The target was a YCII-related domain-containing protein from Blautia.

Target sequence: MKYVLIFSDGESIEAETCETRKEAHEKMVKSYEKYYPEDQNETWADMSYLGEESALLYLNGDGTCCWSIYAV

Starting nanobody (VHH), numbered sequentially along the chain: QVQLVETGGGLVQAGGSLRLSCAASGSLDSIDLIGWFRQAPGKEREFVATIRRRTTIRYYADSVKGRFTISRDNGKNMVYLQMHSLKPEDTAIYYCAASEGPEYSDVSAFDYWGQGTQVTVSS

Computed backbone of the complex, before any changes:
């Protein structure tokens, strides 16, 4: 076990351990895409960010979600 | 078939800005991802940024976080890479690439490529 994926929706924080960086990244991407609003316009899309080790998602102005990956 | 044509490359001082454009044409109905990869001398082609066509989701390499922004026009036929705070290590040939998906960052998953545009960042 070498990596932790942290997720927050502003109300709670969830943590999931992963054996590899690739596994953690794939889980982060799938989670981000699951929460991504179907009606997200270009403005909120520009403010949102999905990278290799972190992500920030604006929910069409109704709050945010964030993800982070840490080596442990 | 899909044709991709890059423009906007050039020589710029470190700390400067450039905007790359990719014009896509042809049979685009099956294409879900368009974006940018780059290849520095002596290195393998690497992911920079891609954008979905069916949604507004954008993907970035961590090396360009906060400095590069990928965008598109409403017609979905143009994709742009706005580059700020350029560093000498950003020097590379930048390629526009397209894919049917779902993989957004793996060079081997992209079937269509432009001829590339040179970006040179001097110190």
């Amino acid at each position: 076990m070498k990596y932790v994926l942290i997720f927050s929706d502003g109300e709670s924080i969830e943590a999931e351990t992963c054996e590899t960086r690739k596994e953690a990244h794939e889980k982060m991407v799938k989670s981000y895409e699951k929460y991504y609003p179907e009606d997200q316009n270009e403005t909120w899309a520009d403010m949102s960010y999905l990278g290799e080790e972190s992500a920030l998602l604006y929910l069409n102005g109704d709050g945010t979600c964030c993800w982070s990956i840490y080596a442990v | 078939q899909v044709q991709l044509v890059e423009t906007g490359g050039g020589l710029v001082q470190a700390g400067g800005s450039l905007r790359l454009s990719c014009a896509a044409s042809g049979s685009l109905d099956s294409i879900d991802l368009i974006g940018w990869f780059r290849q520095a001398p002596g290195k393998e082609r690497e992911f920079v940024a891609t954008i979905r066509r069916r949604t507004t989701i954008r993907y970035y390499a961590d090396s360009v976080k906060g400095r590069f922004t990928i965008s598109r026009d409403n017609g979905k036929n143009m994709v742009y890479l706005q580059m700020h705070s350029l560093k000498p290590e950003d020097t590379a040939i930048y390629y526009c690439a397209a894919s049917e998906g779902p993989e957004y960052s793996d060079v081997s998953a992209f079937d269509y490529w432009g001829q590339g545009t040179q970006v040179t960042v001097s110190s």

All structures and changes in binding described here were predicted by computation, not measured.

## Variant 1: T56G/Y59S

With T56G/Y59S in CDR2, predicted binding was stronger than for the starting nanobody. Binder Thr56 had packed against target Tyr36 and hydrogen-bonded to it and to the Gln40 backbone; glycine kept only the backbone bond to Tyr36. Binder Tyr59 had hydrogen-bonded to target Glu33 and rested on Leu50, which serine merely grazed.

In exchange, binder Ile57 gained packing on target Tyr32, and binder Arg58 formed a main-chain hydrogen bond with target Leu50. The smaller residues may have let CDR2 settle differently, though neither mutation could be credited alone. This variant became the reference.

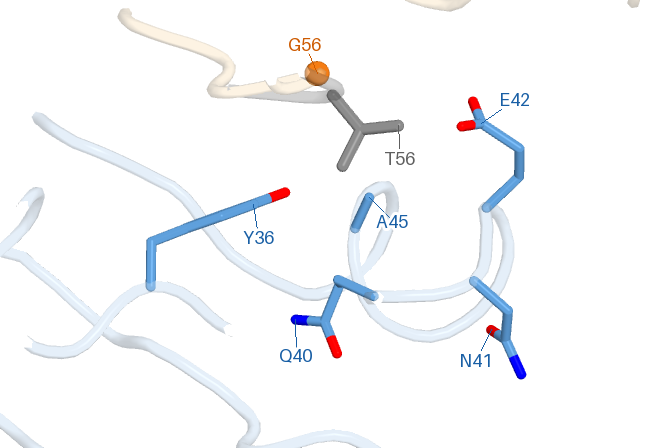
T56G near target Tyr36 and Gln40, with the old side chain in gray, the new one in orange and target residues in blue. Dashes in these pictures mark polar contacts in a single prediction; some don't hold up in repeat predictions, and the text doesn't count them.

## Variant 2: I57V/R58P/S59K/Y104R

I57V/R58P/S59K/Y104R made predicted binding much weaker, and no reliable complex emerged. In the reference, binder Arg58 formed salt bridges with target Glu42 and Asp46. Proline has neither that charge nor a backbone NH, making it a likely culprit. However, the binder's CDR3 also lost Tyr104, which had hydrogen-bonded to target His25 and packed on Val29. The reference was kept.

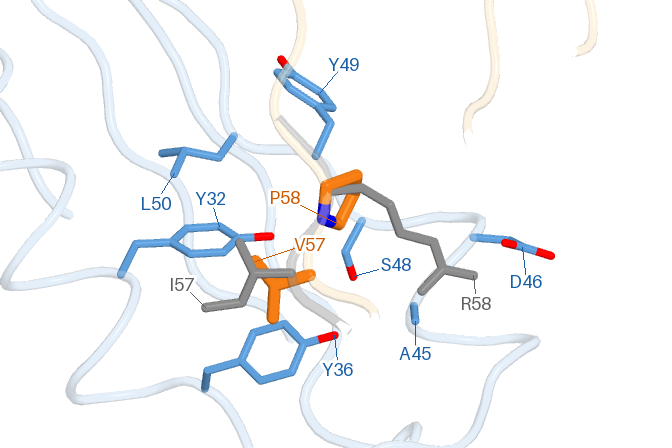
R58P and I57V laid onto the reference pose, near target Tyr32, Tyr36, Asp46 and Leu50.

## Variant 3: I57N/S59A

Predicted binding was far weaker for I57N/S59A, which had no dependable placement on the target. Binder Ile57 had lain against target Tyr32, Glu33 and Tyr36, where the aromatic rings should suit a hydrocarbon side chain better than a polar amide. Since binder Ser59 made so little contact, the asparagine seemed the more probable cause.

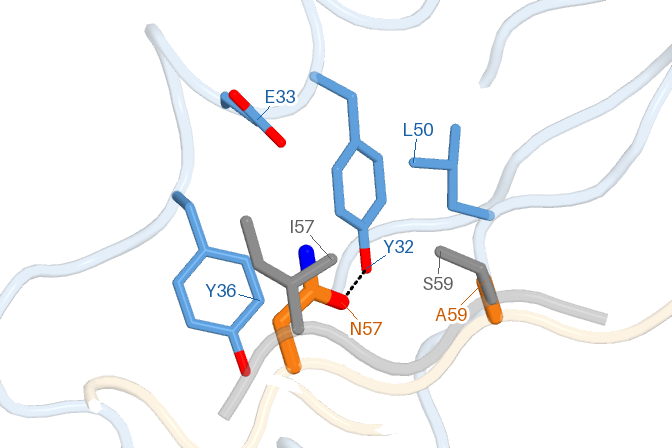
I57N and S59A beside target Tyr32, Glu33, Tyr36 and Leu50.

## Variant 4: I57A/R58P/S59Q/Y104R

I57A/R58P/S59Q/Y104R also gave much weaker predicted binding, without a well-defined complex. It repeated the proline and arginine of variant 2 and cut binder Ile57 down to a methyl group, probably too short to cover the target's tyrosines. Different residues at binder positions 57 and 59 thus brought no rescue.

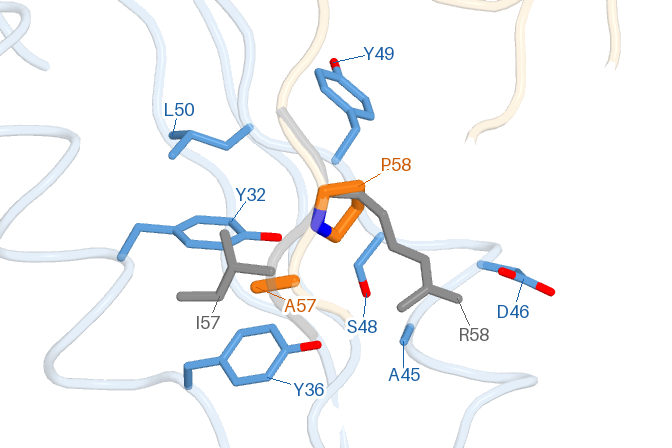
R58P and I57A overlaid on the reference pose, with target Tyr32, Tyr36, Ala45 and Asp46.

## Variant 5: T55D/G56S/I57L/Y104P

For T55D/G56S/I57L/Y104P, predicted binding was substantially weaker and the nanobody's position was uncertain. Binder Thr55 had only brushed target Tyr36, but aspartate brought negative charge toward an already acidic surface. Leucine moved the branch point of binder residue 57, and proline removed the ring and hydroxyl that had met target Val29 and His25. Any of these could have contributed.

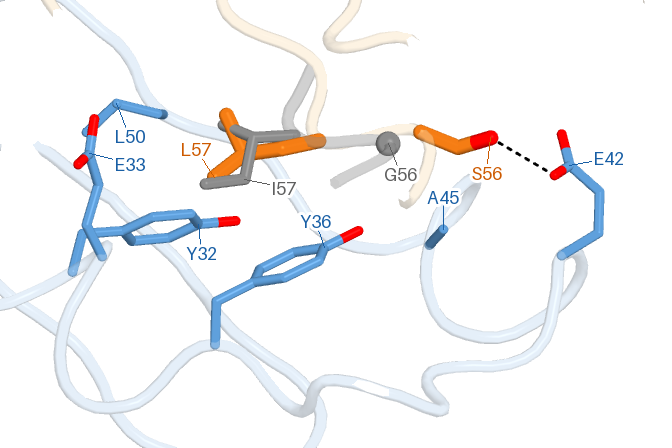
I57L and G56S near target Tyr32, Glu33, Tyr36 and Glu42.

## Variant 6: T55Q/G56R/R58S/Y104S

T55Q/G56R/R58S/Y104S was predicted to bind far more weakly, with no convincing binding mode. Serine at binder position 58 could not replace the salt bridges to target Glu42 and Asp46, and serine at 104 offered little surface for target Val29. The new arginine at 56 preserved the binder's net charge but did not compensate, even with Ile57 intact.

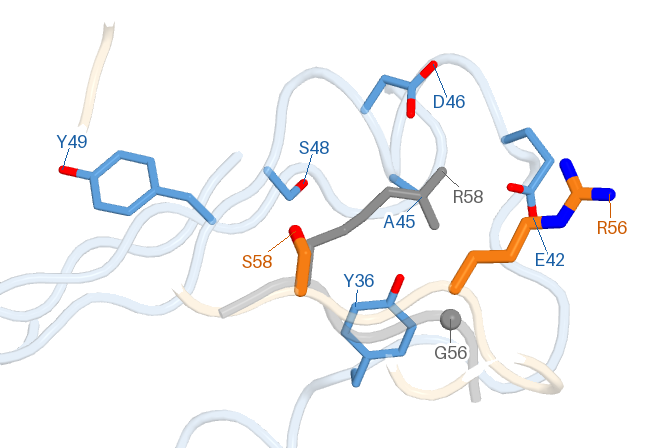
R58S and G56R placed on the reference pose, near target Tyr36, Glu42 and Asp46.

## Variant 7: G56S/I57V/S59I/Y104R

Much weaker predicted binding followed from G56S/I57V/S59I/Y104R, and the complex could not be modelled reliably. Binder Arg58 was still present, so that residue was not sufficient by itself. Arginine at binder position 104 put a charge where an aromatic ring had lain against target Val29, a plausibly poor match, although the CDR2 mutations could equally have been responsible.

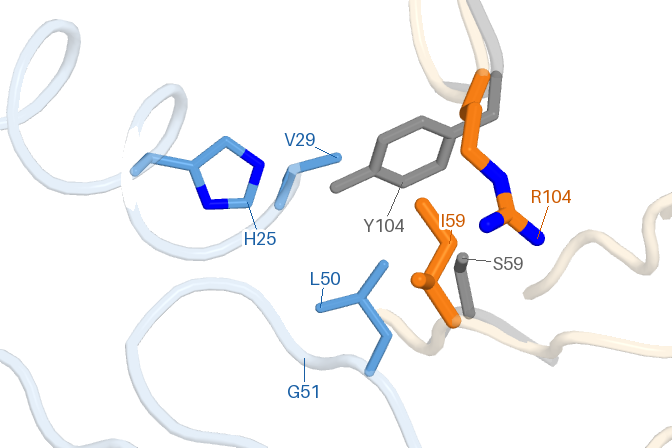
Y104R and S59I superimposed on the reference pose, with target His25, Val29 and Leu50.

## Variant 8: R52Y/I57V/R58Y/Y104I

With R52Y/I57V/R58Y/Y104I, predicted binding was again much weaker, and no clear docking arrangement appeared. Binder Arg52, salt-bridged to target Glu33 in the starting design, made only marginal contact in the reference, whereas Arg58 was firmly engaged with target Glu42 and Asp46. Replacing both with tyrosine retained bulk but removed positive charge facing these carboxylates, a probable cost.

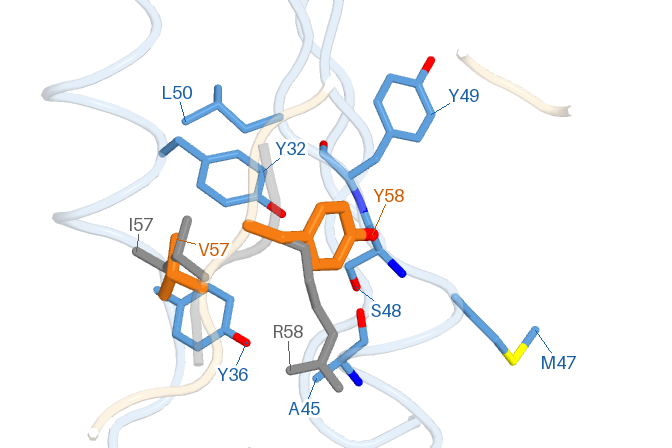
R58Y and I57V laid onto the reference pose, beside target Tyr32, Tyr36, Ala45 and Leu50.

## Variant 9: T55A/G56L/I57L/S59G

The combination T55A/G56L/I57L/S59G left predicted binding far weaker and the interface unresolved. Binder Arg58 and Tyr104 were both retained, which pointed to the sensitivity of the surrounding CDR2 segment. Leucines at binder positions 56 and 57 may have fitted poorly around target Tyr36, while glycine at 59 may have loosened the backbone.

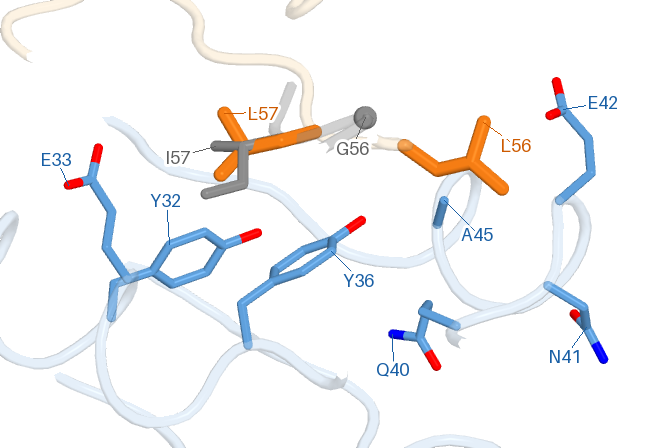
I57L and G56L near target Tyr32, Tyr36, Gln40 and Glu42.

## Variant 10: R52F/G56F

R52F/G56F produced markedly weaker predicted binding, with no trustworthy model of the complex. Binder Gly56 had bonded to target Tyr36 through its backbone, and a phenyl ring might have obstructed that close approach. The other phenylalanine removed a positive charge near target Glu33, so the two effects could not be separated.

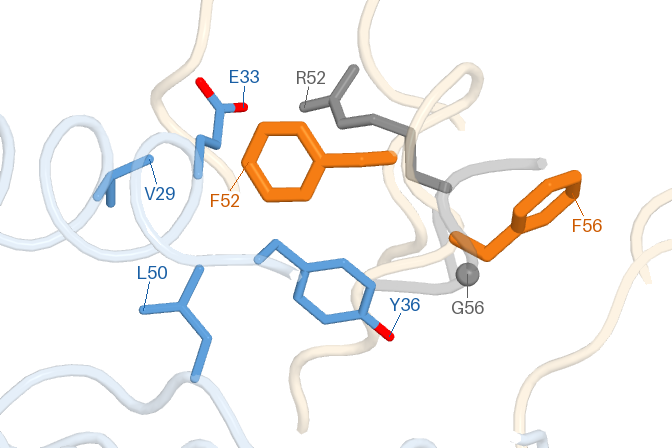
G56F and R52F with target Val29, Glu33, Tyr36 and Leu50.

## Variant 11: I57V/Y104I

Predicted binding was essentially unchanged by I57V/Y104I. Binder Val57 packed on target Tyr32, Glu33 and Tyr36 just as isoleucine had. Binder Ile104 gave up the hydrogen bond to target His25 but packed against both His25 and Val29, suggesting that nonpolar contact was adequate there.

Elsewhere, binder Arg52 gained packing on target Glu33, and Ser59 packed on target Leu50 and bonded to its backbone. The binder lost the main-chain bond from Arg58 to target Leu50, the hydrogen bond from Lys65 to target Ser54 and the salt bridge from Arg72 to target Glu42. The reference stayed in place. Because variant 8 differed from this one only by R52Y/R58Y, its collapse could now be traced to that pair.

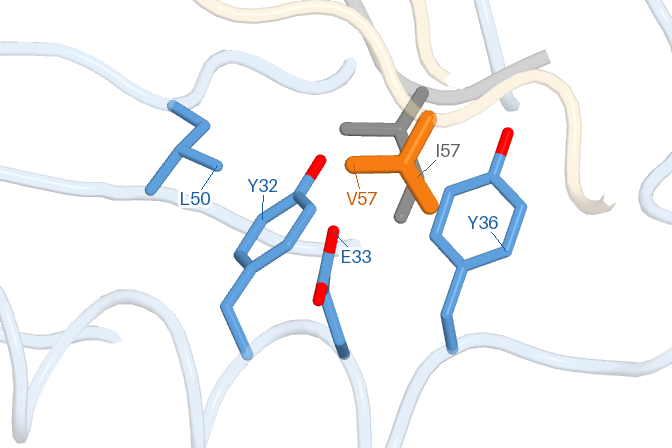
I57V beside target Tyr32, Glu33, Tyr36 and Leu50.

## Variant 12: I57L/R58G/S59N/Y104H

I57L/R58G/S59N/Y104H was predicted to bind much more weakly and found no consistent position. Glycine removed the whole side chain of binder Arg58, which had both paired with target Glu42 and Asp46 and packed on Ala45 and Asp46. Every variant replacing this arginine had fared badly, as had every one with Leu57, though always alongside other mutations.

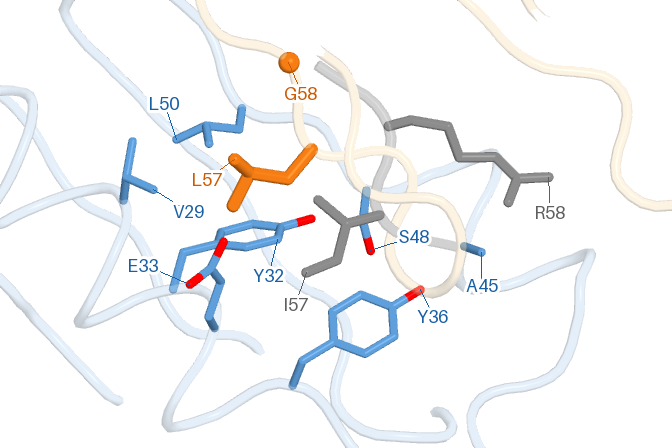
I57L and R58G near target Tyr32, Tyr36, Ala45 and Leu50.

## Variant 13: G56Y/Y104H

For G56Y/Y104H, predicted binding was considerably weaker, and the binding mode was uncertain. Histidine at binder position 104 was smaller and more polar than the tyrosine that had covered target Val29. Tyrosine at 56 echoed the phenylalanine of variant 10, and the shared outcome suggested limited room beside target Tyr36 without proving it.

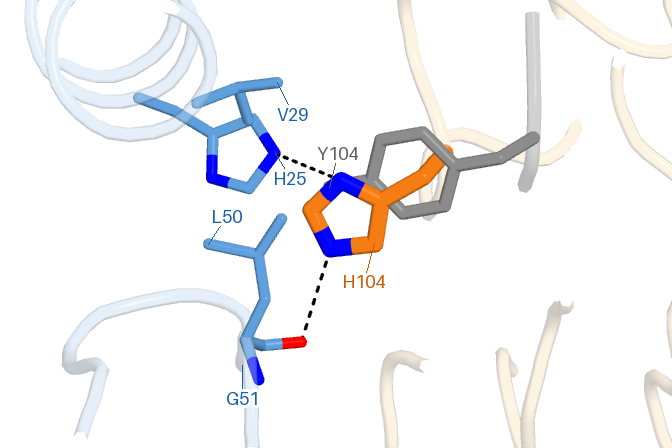
Y104H with target His25, Val29, Leu50 and Gly51.

## Variant 14: R52G/G56F/I57T/Y104V

Predicted binding became far weaker with R52G/G56F/I57T/Y104V, and no credible complex formed. An aromatic ring again occupied binder position 56, and the charge at 52 was gone. Threonine at 57 resembled the tolerated valine in shape but brought a hydroxyl to the site against target Tyr32 and Tyr36. Valine at 104 may also have had too little reach toward target His25.

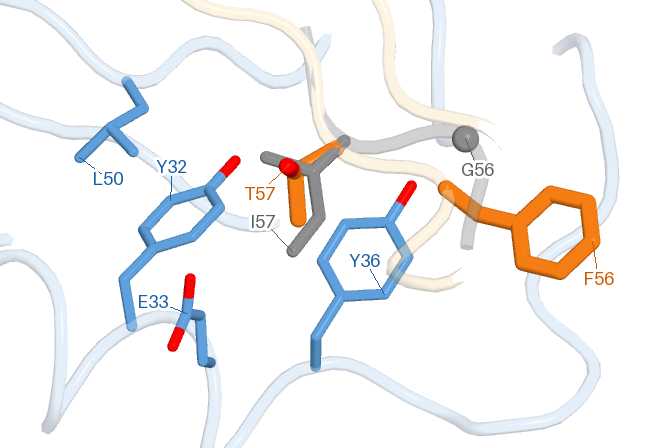
I57T and G56F overlaid on the reference pose, near target Tyr32, Glu33 and Tyr36.

## Variant 15: S30N/L33F/S59Y/S99T

S30N/L33F/S59Y/S99T made predicted binding much stronger. Where binder Ser59 had scarcely reached target Leu50, the restored tyrosine packed on it and hydrogen-bonded to target Glu33, its ring and hydroxyl serving a nonpolar and an acidic neighbor at once. Binder Asp62 also gained a hydrogen bond to target Tyr49, while the main-chain bond from Arg58 to target Leu50 and the salt bridge from Arg72 to target Glu42 disappeared.

Binder positions 30 and 33 in CDR1 and 99 in CDR3 made no persistent target contact before or after. Tyr59 offered the most visible explanation, but these other mutations may have helped by shaping the loops. All four were carried into the new reference.

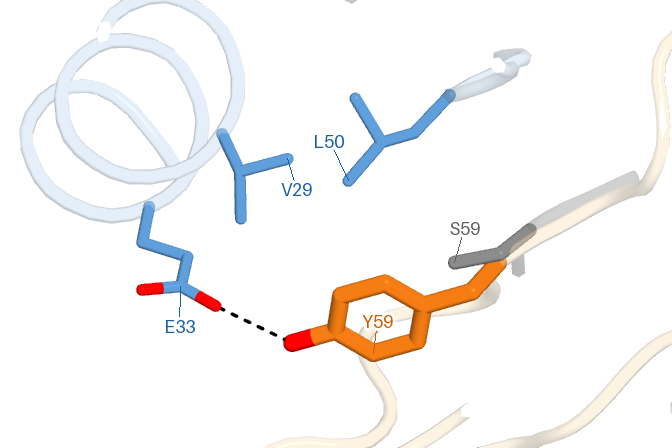
S59Y beside target Val29, Glu33 and Leu50.

## Variant 16: T55S/G101L

With T55S/G101L, predicted binding was weaker. Serine at binder position 55 only skimmed target Tyr36, as threonine had, and neither glycine nor leucine at 101 in CDR3 made lasting contact. The contacts did not explain the loss, though leucine might have restricted the loop's conformation. Neither mutation was kept.

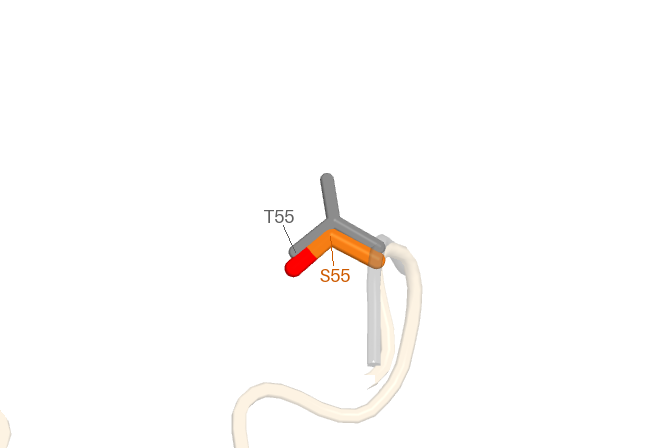
T55S, with no target residue close enough to be drawn.

## The resulting design

Variant 15 was the best overall, with a confidently modelled interface and much stronger predicted binding than the starting nanobody. It differed from the start by S30N/L33F/T56G/S99T. Since both had Tyr59, the net gain belonged to these four mutations as a group.

Final sequence: QVQLVETGGGLVQAGGSLRLSCAASGSLDNIDFIGWFRQAPGKEREFVATIRRRTGIRYYADSVKGRFTISRDNGKNMVYLQMHSLKPEDTAIYYCAATEGPEYSDVSAFDYWGQGTQVTVSS

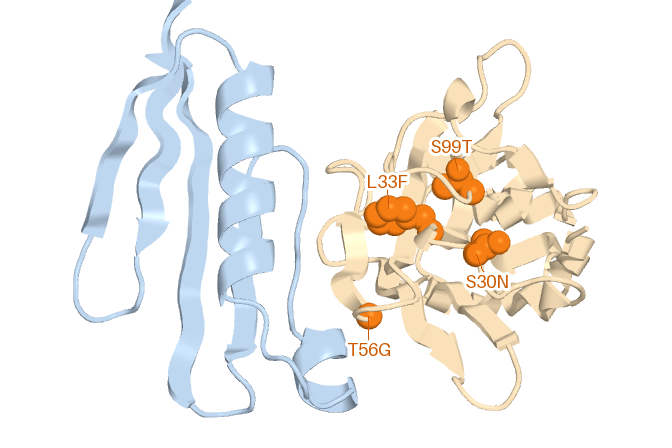
The whole final complex, with the target in pale blue, the binder in pale orange and side chains that differ from the start as orange spheres.

## What the target wants

The predictions favored an interface centered on binder residues 57 to 59. Position 57 suited a beta-branched hydrophobe, isoleucine or valine, against target Tyr32, Glu33 and Tyr36. Position 58 favored arginine, pairing with target Glu42 and Asp46, and the best design used tyrosine at 59 to span target Glu33 and Leu50. At binder position 104, tyrosine or isoleucine covered target His25 and Val29.

The binder's framework extended this surface without being varied. Tyr60 packed on target Tyr49 and paired its backbone with Leu50, Lys65 contacted target Tyr49 and Ser54, and Thr69 rested on target Asp46. Binder Asp62 hydrogen-bonded to target Tyr49 and to the backbone of Glu52 and Glu53, despite their like charge.

The predictions argued against bulky residues at binder position 56, where glycine and the original threonine were accommodated. They also disfavored polar residues, alanine or leucine at 57, replacement of Arg52 or Arg58, and polar, charged or proline substitutions at 104. These mutations were only tried in combination, so each is a caution and not a firm rule.